# Editing a nanobody against acylphosphatase

The target is acylphosphatase from Brockia lithotrophica.

Target sequence: MKRLFLRIVGRVQGVGYRAFVLREATRRGITGWVRNEPDGSVTAEVQGDDRSLSDLLLALKEGPPAARVDDLVIEERPVIPEEKSFRIAYR

Starting nanobody, numbered sequentially along the chain: QVQLVESGGGLVQAGGSLRLSCAASGFTYPIEYMRWYRQAPGKEREWVAAIDWAGDETYYADSVKGRFTISRDNAKNTVYLQMNSLKPEDTAVYYCNVDVEISYGGDANYWGQGTQVTVSA

Structure prediction before any mutation:
């Protein structure tokens, strides 16, 4: 069980990126959140087992068809016990 | 049909001021952010400022903090960029950008045609 903070840079807003992250995370049993930032980037926190997180990161580097992912910065975060869902966050 | 109309660009001497406007119309979805970007010749488009439509929070790139102010008129779906203490490096085409929420986690982005700002030494 591991938790990651992600900063995703590129053409990642206006292209359905957050809905894509929600779908891919939920399908893999990953919990956390994803948010649009004022500067056009997307940030997220994702928590799950190592294999599920690795698979998610591969999907997020690709993104949905309209996206162009230029960079994906990863930082570790403390695990949040008993987190049960993935959600879209606002501010 | 969505329209974004920028105005207020022009030629100004270094140290001067300009005020840009962006009038947004034709939106049927809630606006999440209204933003200004700029693109100088031979450079990539860069983010300048944003305003959170719901909360009136404002955000700025480091290069313009303290000199530029973004604001809005809620009644008209209009955003402004007050540019003070202009420098030659602020010379660019300035673009209005609107992000709207179309579904849970789904968004759409719209761009204006741009307005030229030229700052002479």
């Amino acid at each position: 069980m591991k938790r990651l903070f992600l900063r995703i840079v590129g053409r990642v807003q206006g292209v359905g990126y957050r809905a894509f992250v929600l779908r891919e995370a939920t399908r893999r049993g990953i919990t956390g959140w994803v948010r649009n930032e004022p500067d056009g980037s997307v940030t997220a926190e994702v928590q799950g087992d190592d294999r599920s997180l690795s698979d998610l990161l591969l999907a997020l580097k690709e993104g949905p068809p309209a996206a162009r992912v230029d960079d994906l910065v990863i930082e570790e975060r403390p695990v949040i016990p008993e987190e049960k869902s993935f959600r879209i966050a606002y501010r | 049909q969505v329209q974004l109309v920028e105005s207020g660009g022009g030629l100004v001497q270094a140290g001067g001021s300009l005020r840009l406007s962006c009038a947004a119309s034709g939106f049927t979805y809630p606006i999440e952010y209204m933003r200004w970007y700029r693109q100088a010749p031979g450079k990539e488009r860069e983010w300048v400022a944003a305003i959170d439509w719901a909360g009136d929070e404002t955000y700025y790139a480091d290069s313009v903090k303290g000199r530029f102010t973004i604001s809005r008129d809620n009644a008209k779906n209009t955003v402004y960029l007050q540019m003070n203490s202009l420098k030659p490096e602020d010379t660019a085409v300035y673009y209005c950008n609107v992000d709207v929420e179309i579904s849970y986690g789904g968004d759409a982005n719209y761009w204006g045609q741009g307005t030229q700002v030229t700052v002479s030494a």

All structures and binding outcomes here are computed by a model, and none has been measured.

## N109S

What happens when Asn109, in the binder's CDR3, becomes serine?

Result: The edit is computed to be favorable, and this variant replaces the starting design as the baseline. Asn109 packs against target Gly14, whereas the smaller serine only grazes Gln13 and Gly14 in that loop. Binder Asp99 also loses its hydrogen bond to target Asn36, and binder Glu101 its salt bridge to target Arg18. These contacts do not explain the gain.

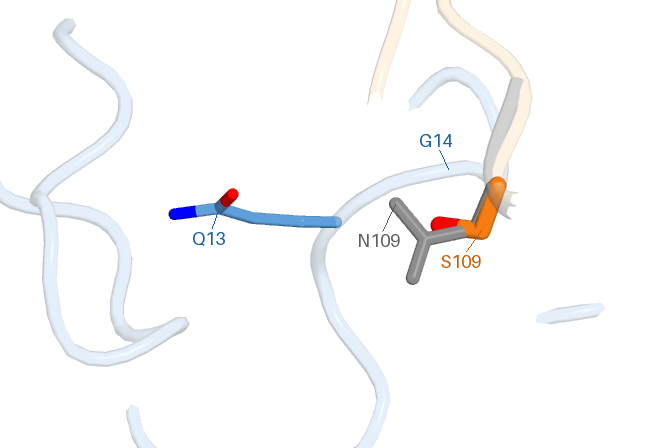
N109S beside target Gln13 and Gly14, with the old side chain gray, the new one orange and target residues blue. Dashes in these pictures mark polar contacts in a single prediction; the text counts only contacts that most of the models share.

## G105D and D107Y

How does CDR3 respond to aspartate at 105 together with tyrosine at 107?

Result: The pair is computed to be strongly unfavorable and is dropped. In the baseline, Gly105 forms a backbone hydrogen bond with target Ala19. Asp107 hydrogen-bonds to the target's Asn36 and the backbone of Gly14, Val15 and Gly16, and forms a salt bridge with its Arg18. The variant has no reliably modelled binding arrangement, and the two edits' effects cannot be separated.

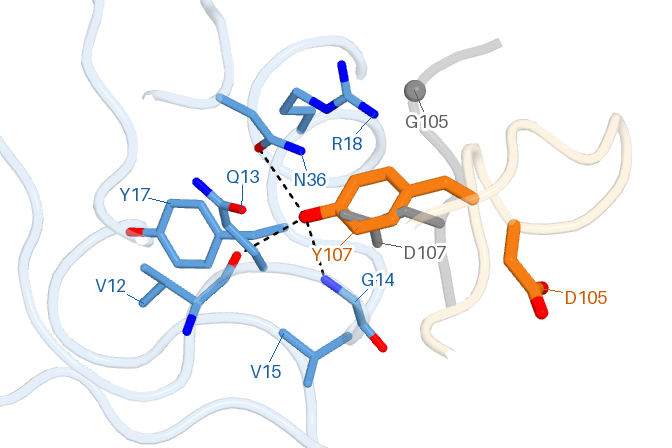
G105D and D107Y with target Gly14, Val15, Arg18 and Asn36.

## D107N

What if CDR3's Asp107 becomes asparagine, similar in shape but uncharged?

Result: This too is computed to be strongly unfavorable, so Asp107 stays. Of the aspartate's network, asparagine retains only the hydrogen bond to the backbone of target Gly14. The site probably suits a carboxylate, which can accept hydrogen bonds from several backbone NH groups while pairing with the target's positive Arg18.

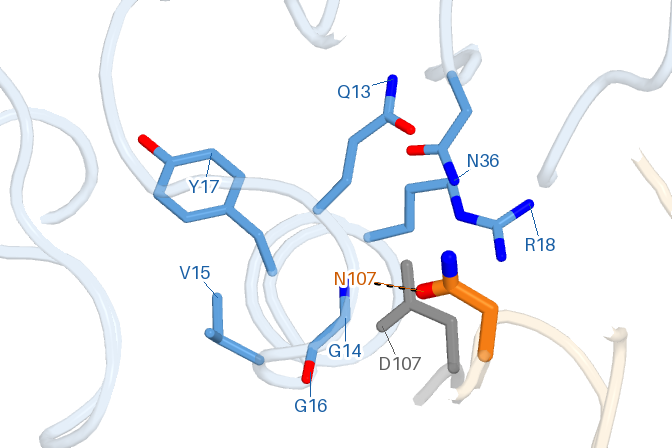
D107N with target residues Gln13 to Arg18 and Asn36.

## D99N

What does the same substitution do at CDR3 position 99?

Result: Here it is computed to be favorable, and D99N joins the baseline. Asp99 only brushes target Gln13, while Asn99 hydrogen-bonds to the backbone of target Gly14. The amide may help because, unlike a carboxylate, it can donate a hydrogen bond. Meanwhile, binder Glu101 takes over from binder Glu32 in pairing with target Arg18, and Glu32 packs against target Asn36.

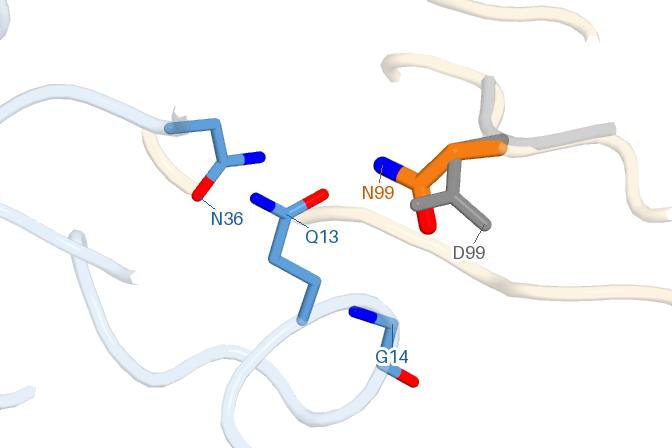
D99N near target Gln13, Gly14 and Asn36.

## A50M

What follows from lengthening CDR2's Ala50 to methionine?

Result: The longer side chain is computed to be strongly unfavorable and is set aside. Both residues rest against target Pro38, but nearby contacts shift. Binder Glu32 leaves target Asn36 for Arg18, and binder Tyr33 trades its bond to the Asn36 backbone for hydrogen bonds to target Gln13 and Asn36. The added bulk may disturb the fit around the proline.

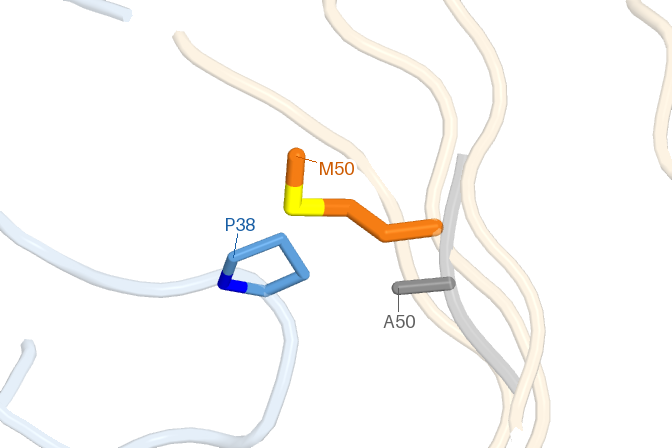
A50M next to target Pro38.

## G105N

How does the design fare with asparagine in place of CDR3's Gly105?

Result: The variant is computed to be strongly unfavorable, and glycine remains. Asparagine packs against target Ala19, Leu22 and Ile88, but the backbone hydrogen bond to helical Ala19 disappears. Binder Tyr104 loses its packing on target Leu22 and its bond to the Ile88 backbone, and binder Glu101 its bond to target Tyr90. A side chain here seems to keep the loop from settling against the helix.

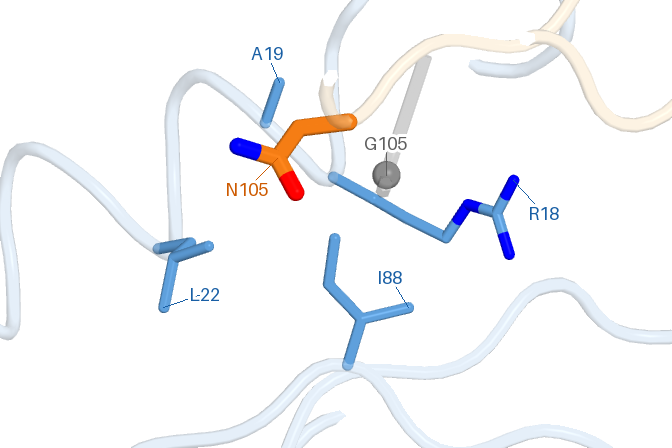
G105N among target Arg18, Ala19, Leu22 and Ile88.

## Y59E

What is the effect of replacing CDR2's Tyr59 with glutamate?

Result: Y59E is computed to be strongly unfavorable and goes no further. The tyrosine lies against target Pro38 and hydrogen-bonds to target Arg91, but the model cannot place the glutamate variant with confidence. Plausibly, the proline needs a broad ring to pack against, and a negative charge is unwelcome near target Asp39.

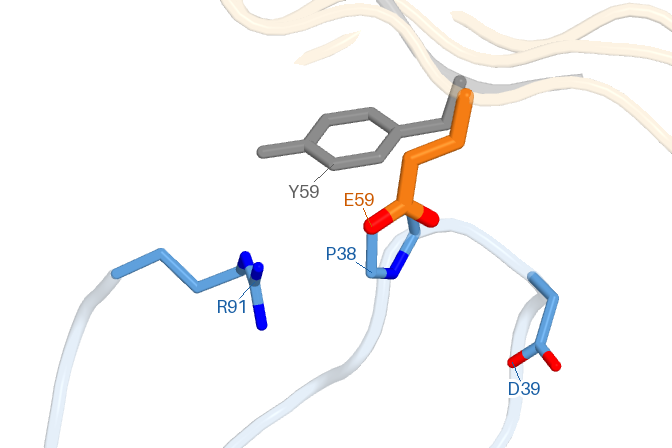
Y59E laid onto the baseline's pose, with target Pro38, Asp39 and Arg91.

## D52L and G106L

What do leucines at CDR2 position 52 and CDR3 position 106 do together?

Result: The combination is computed to be favorable, and both edits enter the baseline. Leu52 packs against target Arg91, which Asp52 hardly reaches in the previous baseline; arginine's hydrocarbon stem can suit a nonpolar partner. Leu106, like the glycine before it, only skims the target around Arg18 and Ala19. Binder Tyr104 and Gly105 gain contacts with target Tyr90, while binder Tyr59 loses its bond to target Arg91. Neither leucine can be credited alone.

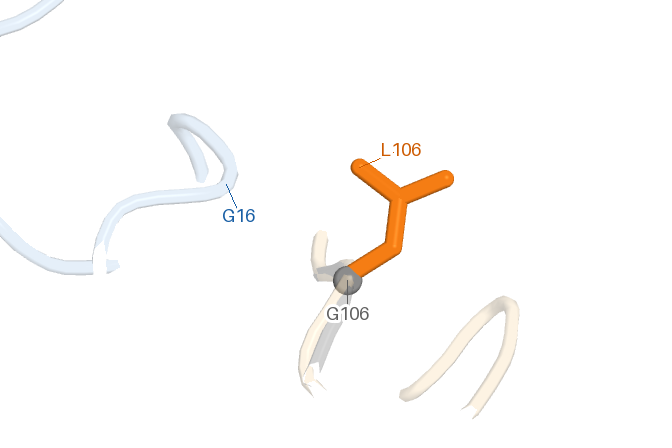
G106L near target Gly16.

## S103D

What comes of a negative charge at CDR3 position 103?

Result: The edit is computed to be about neutral and is not kept. Ser103 has only slight contact with target Tyr90, and aspartate finds no consistent partner. This position appears to contribute little to the interface.

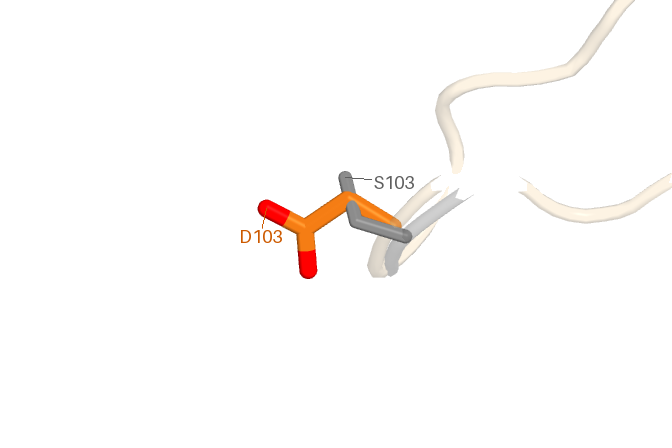
S103D, with no target residue close enough to be drawn.

## G105V

How does valine, a branched nonpolar residue, fare at CDR3 position 105?

Result: Valine is computed to be strongly unfavorable, leaving Gly105 in place. It packs against target Ala19 and Ile88 but lacks glycine's backbone hydrogen bonds to Ala19 and Tyr90. Binder Tyr104 gains a backbone bond to target Tyr90 yet leaves Leu22, and binder Glu101 loses hold of Tyr90. Since polar asparagine also costs heavily, the likely issue is space or backbone flexibility.

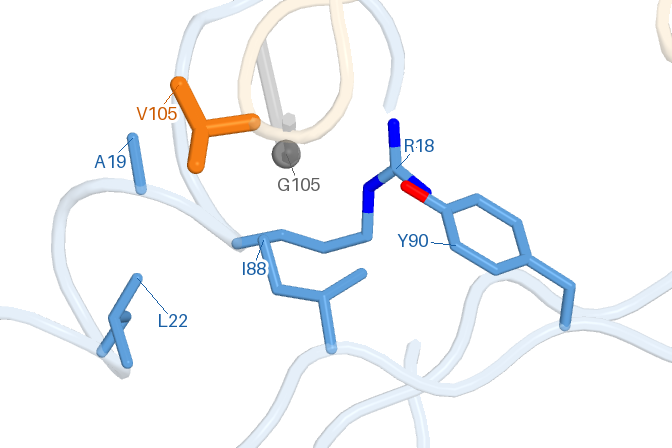
G105V among target Ala19, Leu22, Ile88 and Tyr90.

## Y104E and L106Y

What happens in CDR3 when Tyr104 becomes glutamate and Leu106 becomes tyrosine?

Result: Together they are computed to make little difference, so the baseline stands. Tyr104 packs against target Leu22, Ile88 and Tyr90 and bonds to the Ile88 backbone; glutamate keeps only the Ile88 packing. Tyr106 reaches further than leucine, packing on target Ala19 and hydrogen-bonding to Arg23. Gains may offset losses, or both positions may simply be tolerant.

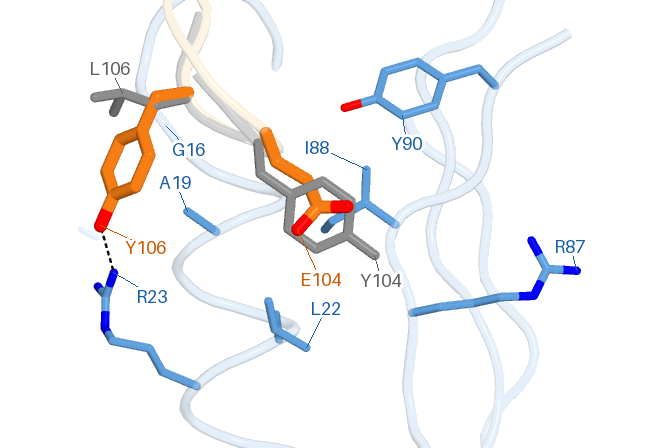
Y104E and L106Y with target Ala19, Leu22, Arg23, Ile88 and Tyr90.

## N99S

What if CDR3's Asn99 is shortened to serine?

Result: Shortening it is computed to be unfavorable, and asparagine is retained. The hydrogen bond to the backbone of target Gly14 goes, with no lasting contact in its place, and binder Tyr33 stops packing on target Asn36. Serine can donate a hydrogen bond but is probably too short to reach.

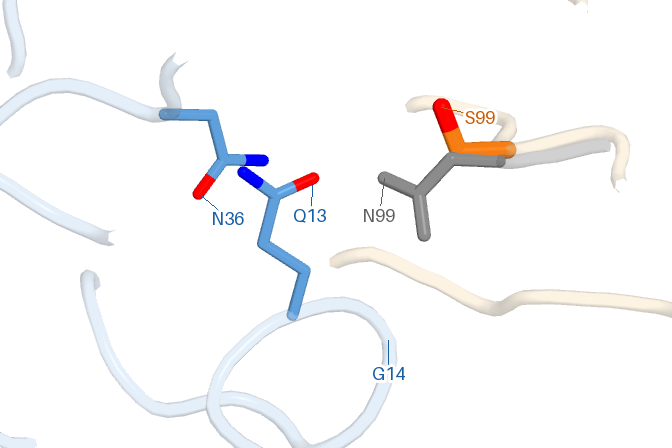
N99S near target Gln13, Gly14 and Asn36.

## Y33F

What does removing the hydroxyl from CDR1's Tyr33 do?

Result: The change is computed to be essentially neutral, and the baseline keeps tyrosine. Phenylalanine packs against the same target residues, Asn36, Glu37 and Pro38, which suggests that the ring does the work here.

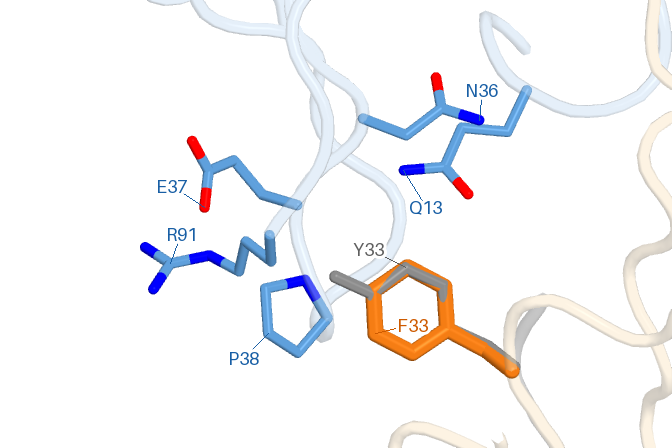
Y33F beside target Asn36, Glu37 and Pro38.

## N99D

How does the original aspartate behave at CDR3 position 99 in the current baseline?

Result: The reversal is computed to be unfavorable, so Asn99 stays. Aspartate gives up the bond to the target's Gly14 backbone and merely grazes Gln13. Binder Arg35 gains packing on target Pro38, while binder Tyr33 loses it on target Asn36. Taken with the serine variant, this suggests that position 99 needs both reach and a hydrogen-bond donor.

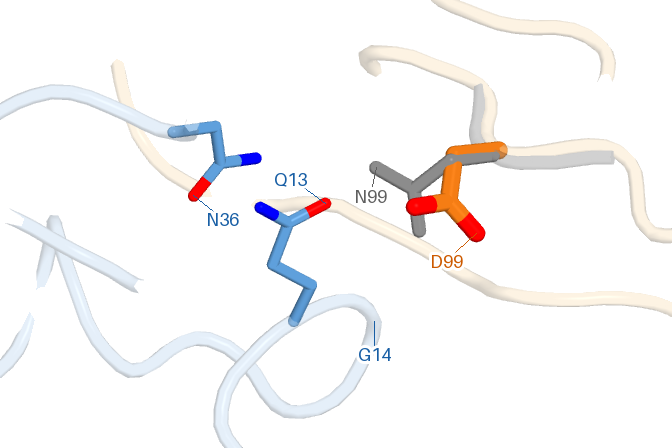
N99D with target Gln13, Gly14 and Asn36.

## D107E

What if CDR3's Asp107 keeps its charge but grows by one carbon?

Result: Glutamate is computed to be unfavorable, though less so than asparagine, and is not adopted. It preserves the salt bridge to target Arg18 and the bond to the Gly14 backbone, but loses the bonds to Val15, Gly16 and Asn36. Binder Tyr104 and Gly105 also lose contacts with target Tyr90. Charge appears to supply only part of the fit, with aspartate's length positioning the carboxylate in the loop.

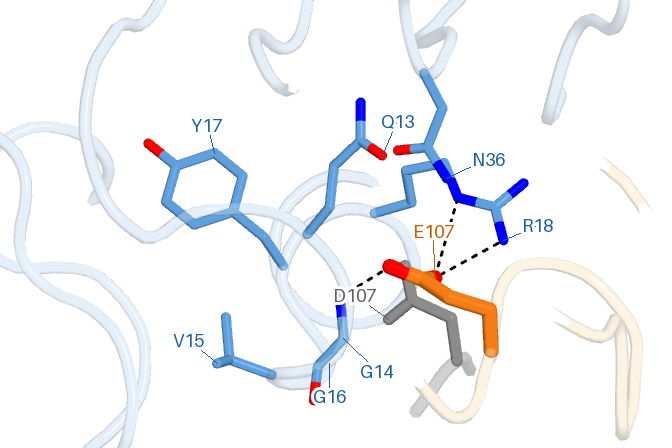
D107E with target residues Gln13 to Arg18 and Asn36.

## Y104L

How does leucine compare with tyrosine at CDR3 position 104?

Result: The two are computed to be roughly equivalent, and Tyr104 remains. Leucine still packs against target Ile88 and Tyr90, without the Leu22 contact or the bond to the Ile88 backbone. Neither of those contacts, nor the aromatic ring, seems essential.

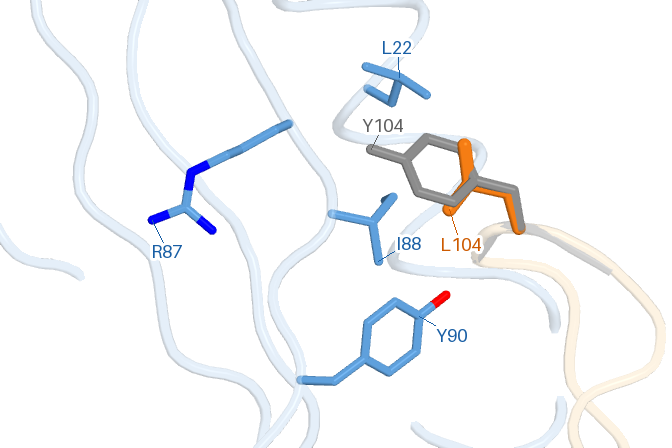
Y104L among target Leu22, Ile88 and Tyr90.

## R35Y and D107F

What follows when CDR1's Arg35 becomes tyrosine and CDR3's Asp107 becomes phenylalanine?

Result: This pair is computed to be strongly unfavorable and is discarded. Arg35 hydrogen-bonds to target Gln13 and the backbone of Glu37 and Pro38, while Asp107 holds the target's Gly14 to Gly16 loop. With both replaced, no dependable complex is predicted. The other variants at 107 suggest that losing aspartate is costly, but Arg35's share is unknown.

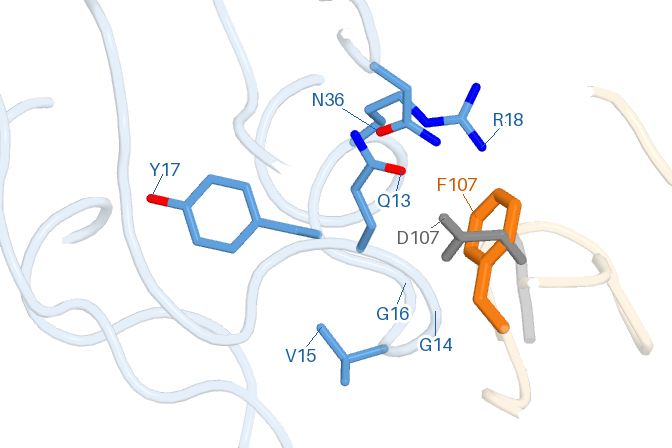
D107F laid onto the baseline's pose, with target residues Gln13 to Arg18 and Asn36.

## The final design

The best design overall carries D52L, D99N, G106L and N109S. It is computed to be far more favorable than the start, with a confidently modelled interface.

Final sequence: QVQLVESGGGLVQAGGSLRLSCAASGFTYPIEYMRWYRQAPGKEREWVAAILWAGDETYYADSVKGRFTISRDNAKNTVYLQMNSLKPEDTAVYYCNVNVEISYGLDASYWGQGTQVTVSA

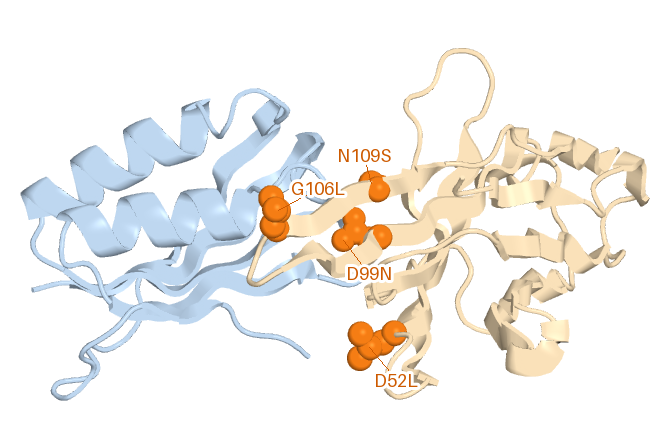
The whole final complex, with the target pale blue, the binder pale orange and the side chains that differ from the start as orange spheres.

## What this target wants from a binder

At the target's Gly14 to Gly16 loop and Arg18, the predictions favor a short, negatively charged side chain, supplied by binder Asp107. Beside it they favor asparagine at binder position 99, which bonds to the Gly14 backbone, and serine over asparagine at 109. Against the helix at target Ala19, they favor glycine at binder position 105, probably because it lets the backbone come close.

Around target Pro38, the modelled interface favors small Ala50 and aromatic Tyr59 on the binder, plus a ring at 33, either tyrosine or phenylalanine. Binder Trp47 and Arg35 also hold this region, and Glu101 links target Arg18 and Tyr90, though none of the three is tested alone. Binder Leu52, packing on target Arg91, and Leu106 are supported only as a pair, while positions 103 and 104 tolerate the changes tried.

The predictions argue against neutralizing or lengthening the binder's Asp107, adding a side chain at 105, placing methionine at 50 or glutamate at 59, and using serine or aspartate at 99.